# Shaping a minibinder for an M10 metallopeptidase C-terminal domain protein

The target is an M10 family metallopeptidase C-terminal domain-containing protein from Pararoseomonas indoligenes, and the sequence used here may be a single domain of it. Its binding site spans strands and loops rich in glycine, serine and threonine, with scattered hydrophobic side chains and an arginine.

Target sequence: MTGGAGDDTYYVDDAGDRVIEANGGGLDTVFSSVTFSLSGTYVENLVLTGEDAIGATGNSLDNQLTGNDEANLLSGAGGDDTLVGGLGADTLVGGLGADHYRYFSAVEGGDTVRGFVSGVDKIDISAAGFGGGLTQGGLASSWFVASTTGASTEAHAQLVYETDTGRLSWDADGTGAGAATLIATLSGHPSLTNSDFNIIA

Starting design, a 72-residue minibinder: DIFKEFIKELEKTDDEEKIKEIVEKIIKEAKKRGYKVEMPSLNGDYKFAAIVIYDKNGNVKAILDILSKQYR

The two are predicted to dock like this:
Amino acid sequence: MTGGAGDDTYYVDDAGDRVIEANGGGLDTVFSSVTFSLSGTYVENLVLTGEDAIGATGNSLDNQLTGNDEANLLSGAGGDDTLVGGLGADTLVGGLGADHYRYFSAVEGGDTVRGFVSGVDKIDISAAGFGGGLTQGGLASSWFVASTTGASTEAHAQLVYETDTGRLSWDADGTGAGAATLIATLSGHPSLTNSDFNIIA
Amino acid sequence: DIFKEFIKELEKTDDEEKIKEIVEKIIKEAKKRGYKVEMPSLNGDYKFAAIVIYDKNGNVKAILDILSKQYR
């Protein structure tokens, strides 16, 4: 499949399909109902569709990879990538570069994040989707807790991180009686701070 | 650092058999040192997503993205 230099859209339903894109700007998107790789293309965005547990691999550009509602394996490869697992228990690997692991609501959690590098990568949290008094921008230090128990310390919502398991959770009522919701388990149990988060709209 | 030397060798080649050989050396060395190696697999294809190696402290030691040929 071949597109021009403008913003092009490609639909893939066969693993053997090839996408040929001229490098001339524009944001190009592939929609794929099968496991697909952007390697060897100039496409920036890949959206997994359908009801199969499939995967997506980026290229060396800054990619946005979006999963379907099933368990997906998303790999950003090189570049500064954005990975949106969506629903399903996903495995997210940003790869090289400064990558964003983006969550629009707590129900998108339950993921495994591999290769997270504190101070380089970010976890994006939607203020609108999570609520809890979050405000766009940096995460205030009192909205984040890292400890061996991952226990909340405030009566308001917090992101809580259990340091010996790598489990990051959203506790919507903090020290209240409500249970926290697992967002992701970070392999390697990186040392996280509030600076590793970006609150998005 | 032996991992950086292996990575330089990976950067020099597009030959799939040579890449496999070098990756196997990296994994063997990592396991010898007690490092954790994560090799995602999708439909039996472990090359689909980056291989991530963590040192004994859990810090990322190497990232090997074979399909895109991006390494750190």

All structures and binding effects described here are computed predictions, not experimental measurements. Each variant is made from the running best and compared with it, beginning with the starting design.

## The central strands and nearby loops

Q: What happens when the binder takes A50L and I63M together? A50, in strand 2, makes a backbone hydrogen bond to target S75, while I63, in strand 3, rests against target G95 and L96.

A: Predicted binding is greatly reduced, and the starting design stays the running best. The variant cannot be placed on the target with confidence. A bulkier or longer side chain may crowd the interface, but the effects of the two substitutions cannot be separated.

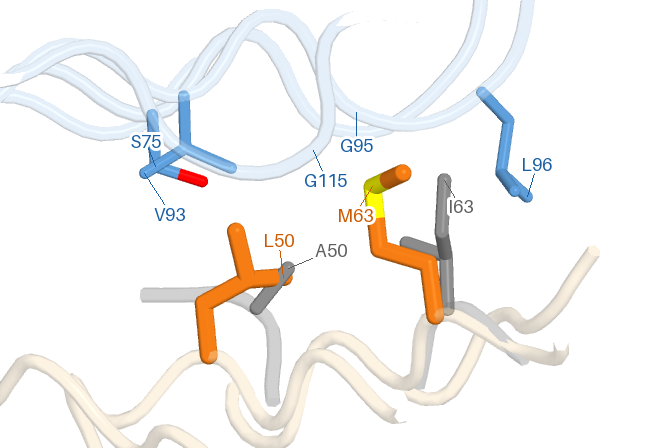
Binder substitutions A50L and I63M near target S75, V93, G95 and L96, with old side chains in gray, new ones in orange and target residues in blue. The close-ups each come from a single predicted structure, whose polar contacts are dashed; the text goes by what most predictions agree on, which may be fewer bonds.

Q: What does P40S do in binder strand 1, where the proline lies against target L73 and R114?

A: Predicted binding is improved, and P40S is carried forward. S40 keeps the contact with L73 and hydrogen bonds to R114, which a proline side chain cannot do, and this bond is a plausible source of the gain. Other contacts shift too: binder A50, V52 and Q70 now meet target V93, R114 and A77, respectively. Binder F48 leaves target G55 and A56 and loses its backbone hydrogen bond to T57.

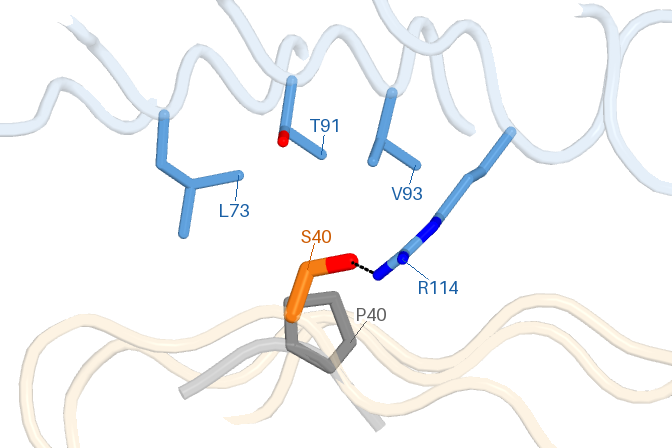
Binder substitution P40S with target L73, T91, V93 and R114.

Q: How does the binder fare with N43D and A50T? N43 sits in a loop without lasting target contact, and A50 now lies against target V93.

A: Predicted binding is stronger, so both substitutions join P40S in the running best. T50 keeps the V93 contact and hydrogen bonds to target S75, while D43 only grazes target T35. Binder L42 gains target A56 and T57, and binder F48 trades target T35 for S37. Binder S40 and V52 lose their packing with target L73 and R114, respectively.

Threonine offers a hydroxyl and a methyl group, which plausibly suits a spot between a serine and a valine. Neither substitution is tested alone, however, so the gain belongs to the pair.

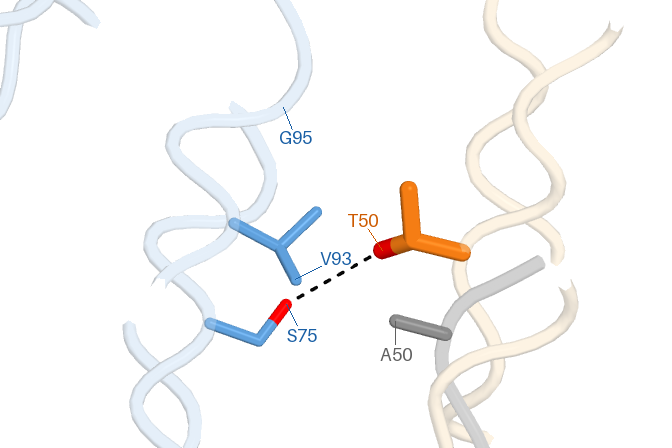
Binder substitution A50T with target S75, V93 and G95.

## Strand 3 and the surrounding loops

Q: What follows from L67M, at a binder loop position where leucine only brushes target S39?

A: The substitution is computed to be strongly unfavorable and is not kept. M67 makes the same faint contact, while binder F48 loses its packing against target S37. The flexible methionine may unsettle the nearby loop, though so small a change hardly explains the size of the drop.

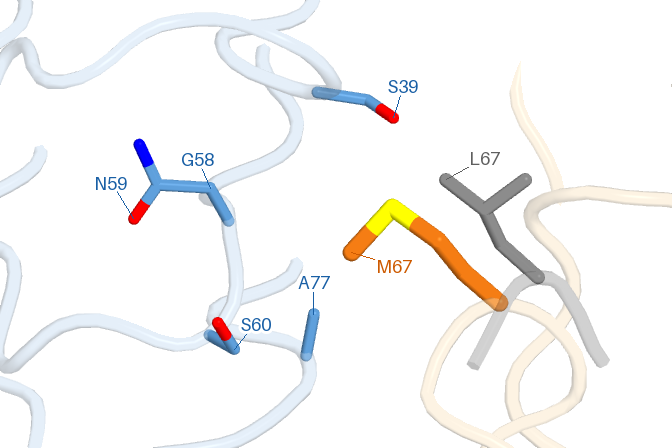
Binder substitution L67M with target S39, G58, N59, S60 and A77.

Q: In binder strand 3, I63 sits against target G95 and L96. What is the effect of I63V?

A: Predicted binding is much weaker, and isoleucine stays. V63 still meets G95 but no longer reaches L96, although binder L67 settles against target S39. Valine is one carbon smaller, and the missing hydrophobic contact with L96 is the likely cost.

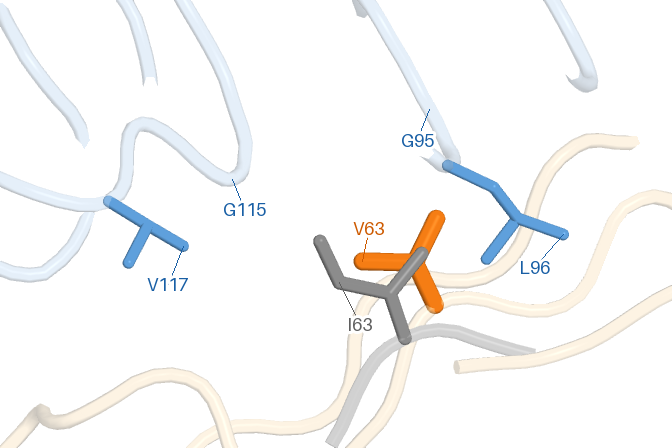
Binder substitution I63V with target G95, L96, G115 and V117.

Q: What about F48L combined with L67M? In the binder's loops, F48 lies against target S37 and S39, and L67 skims S39.

A: This variant is far inferior to the running best by the score. M67 now packs against S39, but L48 has no stable target contact. Leucine may lack the reach of the aromatic ring, but L67M alone is already very unfavorable in the predictions, so the share due to F48L is unknown.

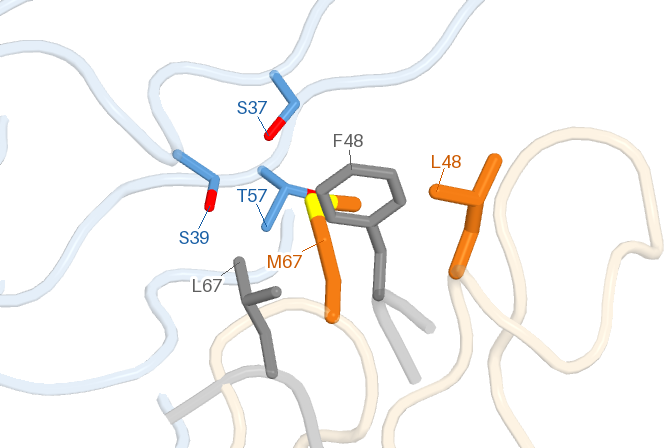
Binder substitutions F48L and L67M with target S37, S39 and T57.

Q: Binder loop residue V60 contacts target G115 and V117. How does V60I compare?

A: It is predicted to be very harmful, and valine is retained. I60 touches G115 but loses V117, and binder Y54 also loses its packing against G115. The extra carbon may disturb a close fit around this glycine, where binder side chains can come right up to the target backbone.

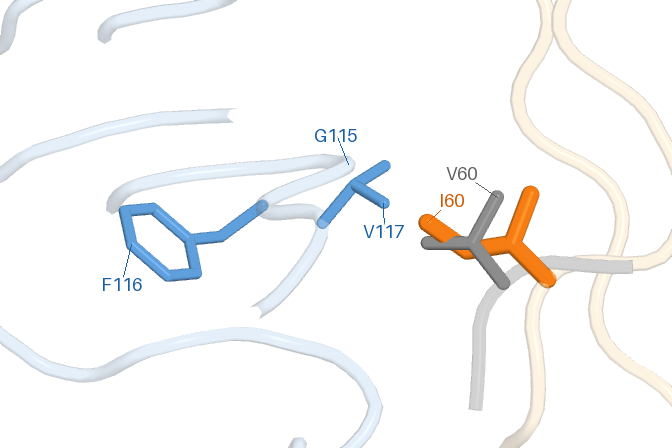
Binder substitution V60I with target G115, F116 and V117.

## Strands 1 and 3 and their neighbors

Q: What comes of pairing E38M with D65L? Binder E38, in strand 1, lies along target R114, forms a salt bridge with it and hydrogen bonds to target S187. Binder D65, in strand 3, contacts target L96.

A: Predicted binding is sharply reduced, and the pair is discarded. No reliable bound arrangement emerges. Methionine cannot form the salt bridge and is a poor hydrogen bond partner, which offers a likely explanation, but D65L may contribute as well.

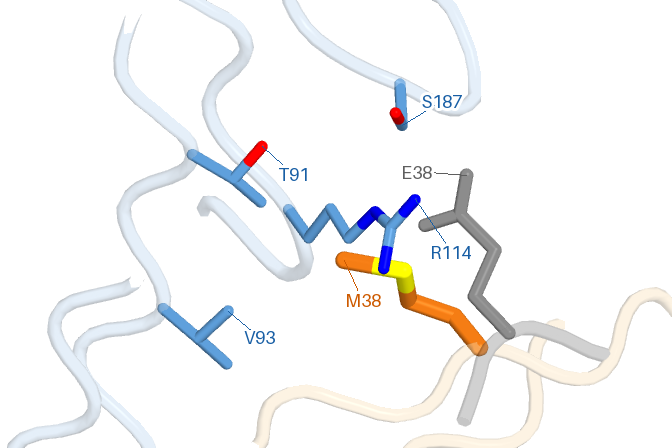
Binder substitution E38M, with the variant laid onto the earlier design's pose, near target T91, V93, R114 and S187.

Q: Binder M39, also in strand 1, makes only glancing contact with target R114. What does M39D bring?

A: The change is computed to be highly unfavorable, so methionine remains. D39 is just as marginal a partner for R114 and forms no salt bridge, while binder L67 gains packing with target S39. The contacts do not explain the loss. Aspartate generally suits strands poorly, so the cost may lie in the binder's own fold.

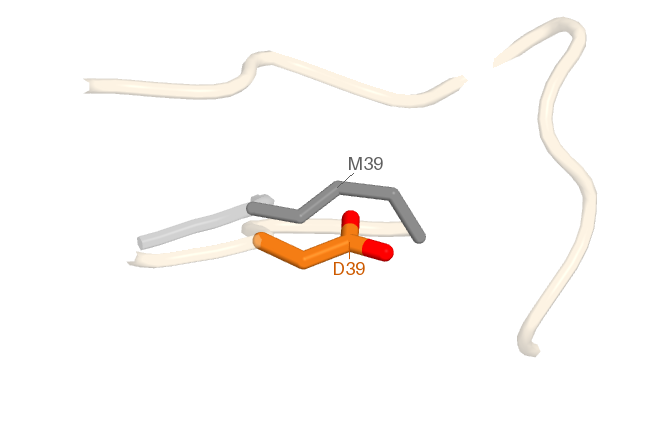
Binder substitution M39D, with no target residue close enough to be drawn.

Q: How does E38D fare, given that binder E38 packs and forms a salt bridge with target R114 and hydrogen bonds to target S187?

A: Predicted binding is far weaker, and the running best keeps its glutamate. D38 preserves the packing and the salt bridge but loses the bond to S187. New contacts from binder S40 to target L73 and from binder D43 to target T35 do not compensate. Negative charge alone appears insufficient: the extra methylene of glutamate probably lets it reach both partners.

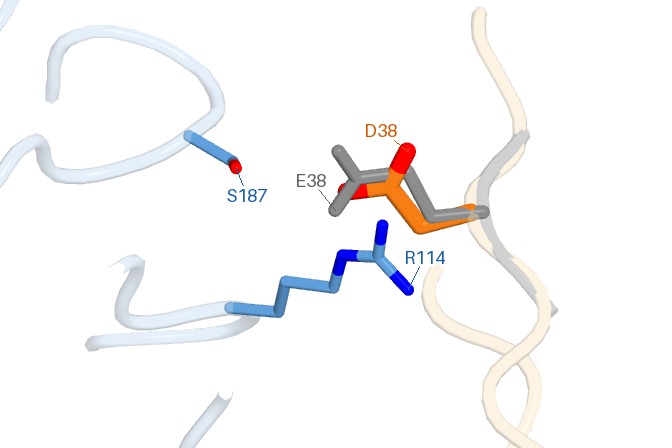
Binder substitution E38D with target R114 and S187.

Q: What happens with L64F and L67M together? Binder L64, in strand 3, has no persistent target contact, and binder L67 lightly touches target S39.

A: The variant is inferior by the score and is set aside. F64 makes no lasting contact either, while M67 lies against target S39 and N59. The drop is smaller than with L67M alone, so L64F may soften it indirectly, perhaps by shifting how the loop sits.

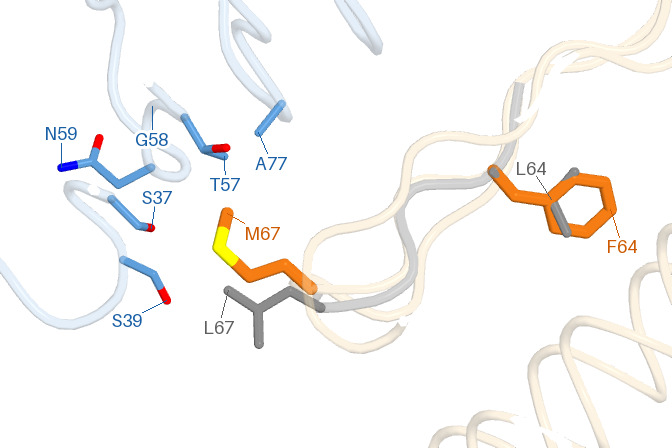
Binder substitutions L64F and L67M with target S37, S39, T57 and N59.

## Strand 1, the loop beyond it and strand 4

Q: What is the result of L42G with Q70F? Binder loop residue L42 covers target T35, G55, A56, T57 and L73, whereas Q70, in binder strand 4, just grazes target L96.

A: The pair is predicted to be severely harmful and is not adopted. The variant's position on the target is too uncertain to read contacts from. Glycine removes a broadly packed side chain and loosens the backbone, which could account for the loss, but Q70F cannot be ruled out.

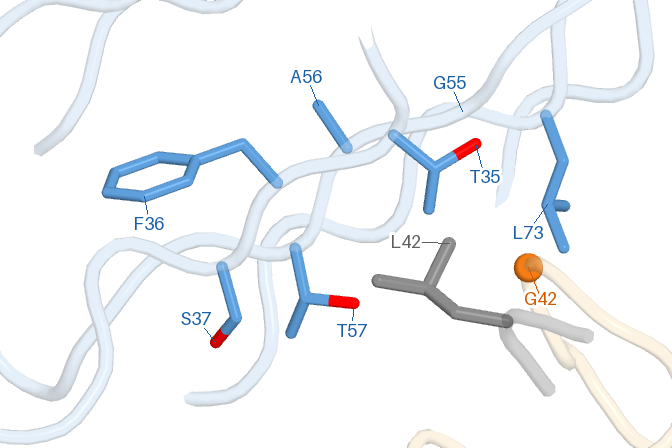
Binder substitution L42G, with the variant superimposed on the earlier design's pose, near target T35, G55, A56, T57 and L73.

Q: How do K36R and E38N act together in binder strand 1? K36 barely reaches target G188, and E38 has its salt bridge to target R114 and hydrogen bond to target S187.

A: Predicted binding is greatly reduced, leaving the running best as it is. There is no dependable model of this complex. Asparagine is neutral and shorter than glutamate, so the result fits a need for both charge and reach at position 38, although the part played by K36R is unknown.

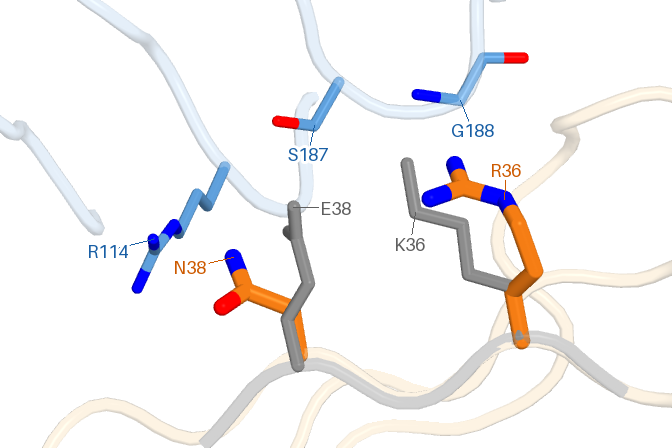
Binder substitutions K36R and E38N, with the variant overlaid on the earlier design's pose, near target R114, S187 and G188.

Q: What does F48M do in the binder loop, where the phenylalanine rests on target S37 and S39?

A: Predicted binding is essentially unchanged, and the running best keeps F48. M48 makes only light contact with target S37 and T57. That the thinner packing costs so little suggests that an aromatic ring is not essential on this polar patch.

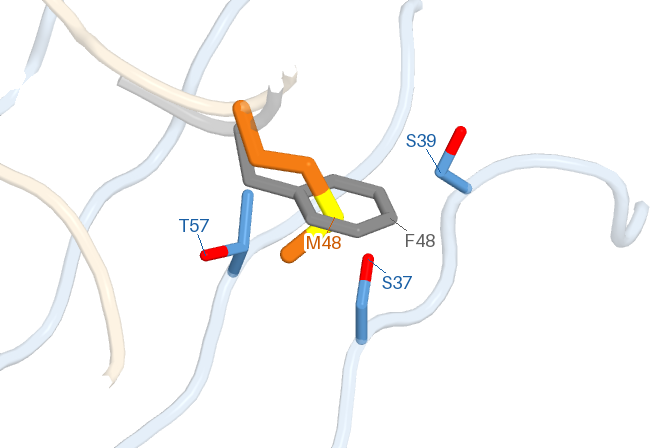
Binder substitution F48M with target S37, S39 and T57.

Q: Binder S40 hydrogen bonds to target R114 from strand 1. What follows from S40F?

A: Predicted binding is weaker, so serine stays. F40 lies against target L73 and V93, but the bond to R114 is gone. So are the hydrogen bond from binder T50 to target S75 and the contact of binder F48 with target S37. The added hydrophobic packing apparently does not repay these losses, in keeping with the earlier preference for serine over proline.

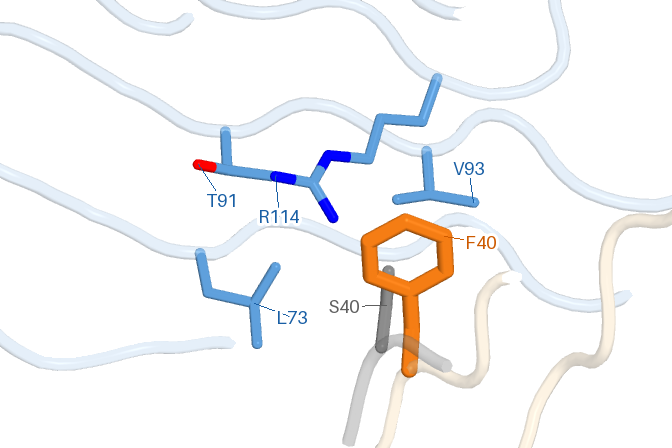
Binder substitution S40F with target L73, T91, V93 and R114.

Q: In binder strand 4, R72 hydrogen bonds to the backbone of target G95. How does R72K compare?

A: By the score it is far inferior, and arginine is retained. K72 leans on target L96 and lacks the bond to G95. Binder D65 loses its own L96 contact, while binder L67 gains packing with target S39. Both residues are positive, so the difference probably lies in the reach and hydrogen bonding geometry of arginine's guanidinium group.

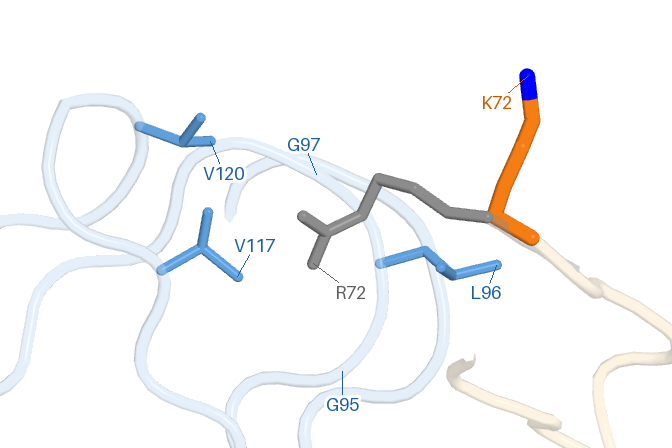
Binder substitution R72K with target G95, L96, G97, V117 and V120.

Q: What is the effect of Q70N, in the same binder strand, where glutamine has only a faint contact with target L96?

A: It is computed to be very unfavorable and is not carried forward. The binder no longer adopts a well-defined position on the target. The slight contact made by Q70 does not explain this, and a role in supporting the binder's structure is only a possibility.

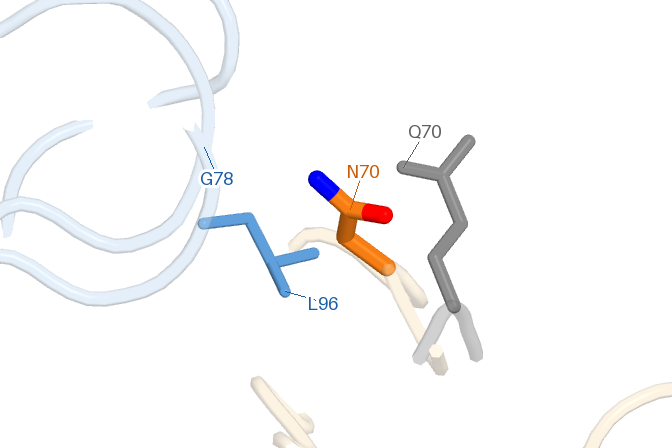
Binder substitution Q70N, with the variant laid onto the earlier design's pose, near target G78 and L96.

## The whole interface

The overall best design carries P40S, N43D and A50T. Its predicted binding is much stronger than that of the starting design, and its interface is modelled with confidence.

Final design: DIFKEFIKELEKTDDEEKIKEIVEKIIKEAKKRGYKVEMSSLDGDYKFATIVIYDKNGNVKAILDILSKQYR

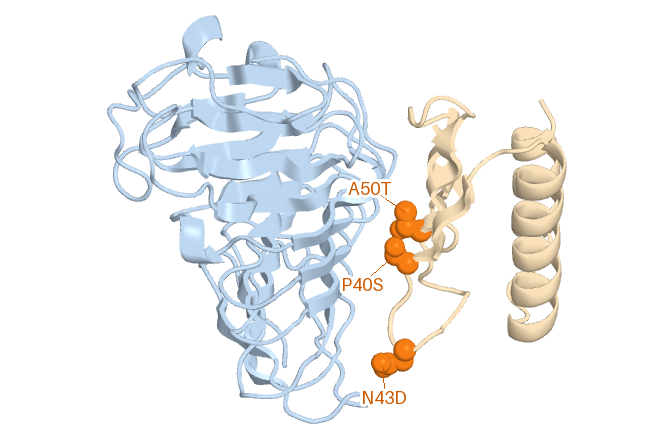
The final complex, with the target in pale blue, the binder in pale orange and the side chains from P40S, N43D and A50T as orange spheres.

The predictions favor a binder with well-placed polar groups. Position 38 needs glutamate, which engages both target R114 and S187. Small hydroxyl side chains suit the center: serine at 40 for target R114, and threonine at 50, introduced along with D43, for target S75 and V93. Binder R72 and Y54 hydrogen bond to the backbones of target G95 and G115, respectively, although Y54 is never varied.

Around these bonds, the predictions favor closely fitted hydrophobic residues: isoleucine at 63 to reach target L96, and valine at 60 against target G115 and V117. Binder L42 covers the patch around target A56 and L73, and binder V52 meets G115, though their individual contributions are untested. Position 48 accepts methionine about as well as phenylalanine.

The changes to avoid, according to the predictions, are shortening E38 or I63, enlarging V60, placing a bulky ring at 40 and exchanging R72 for lysine. M39D, L67M and Q70N are also computed to be very costly, so a residue that scarcely meets this target is not necessarily free to change.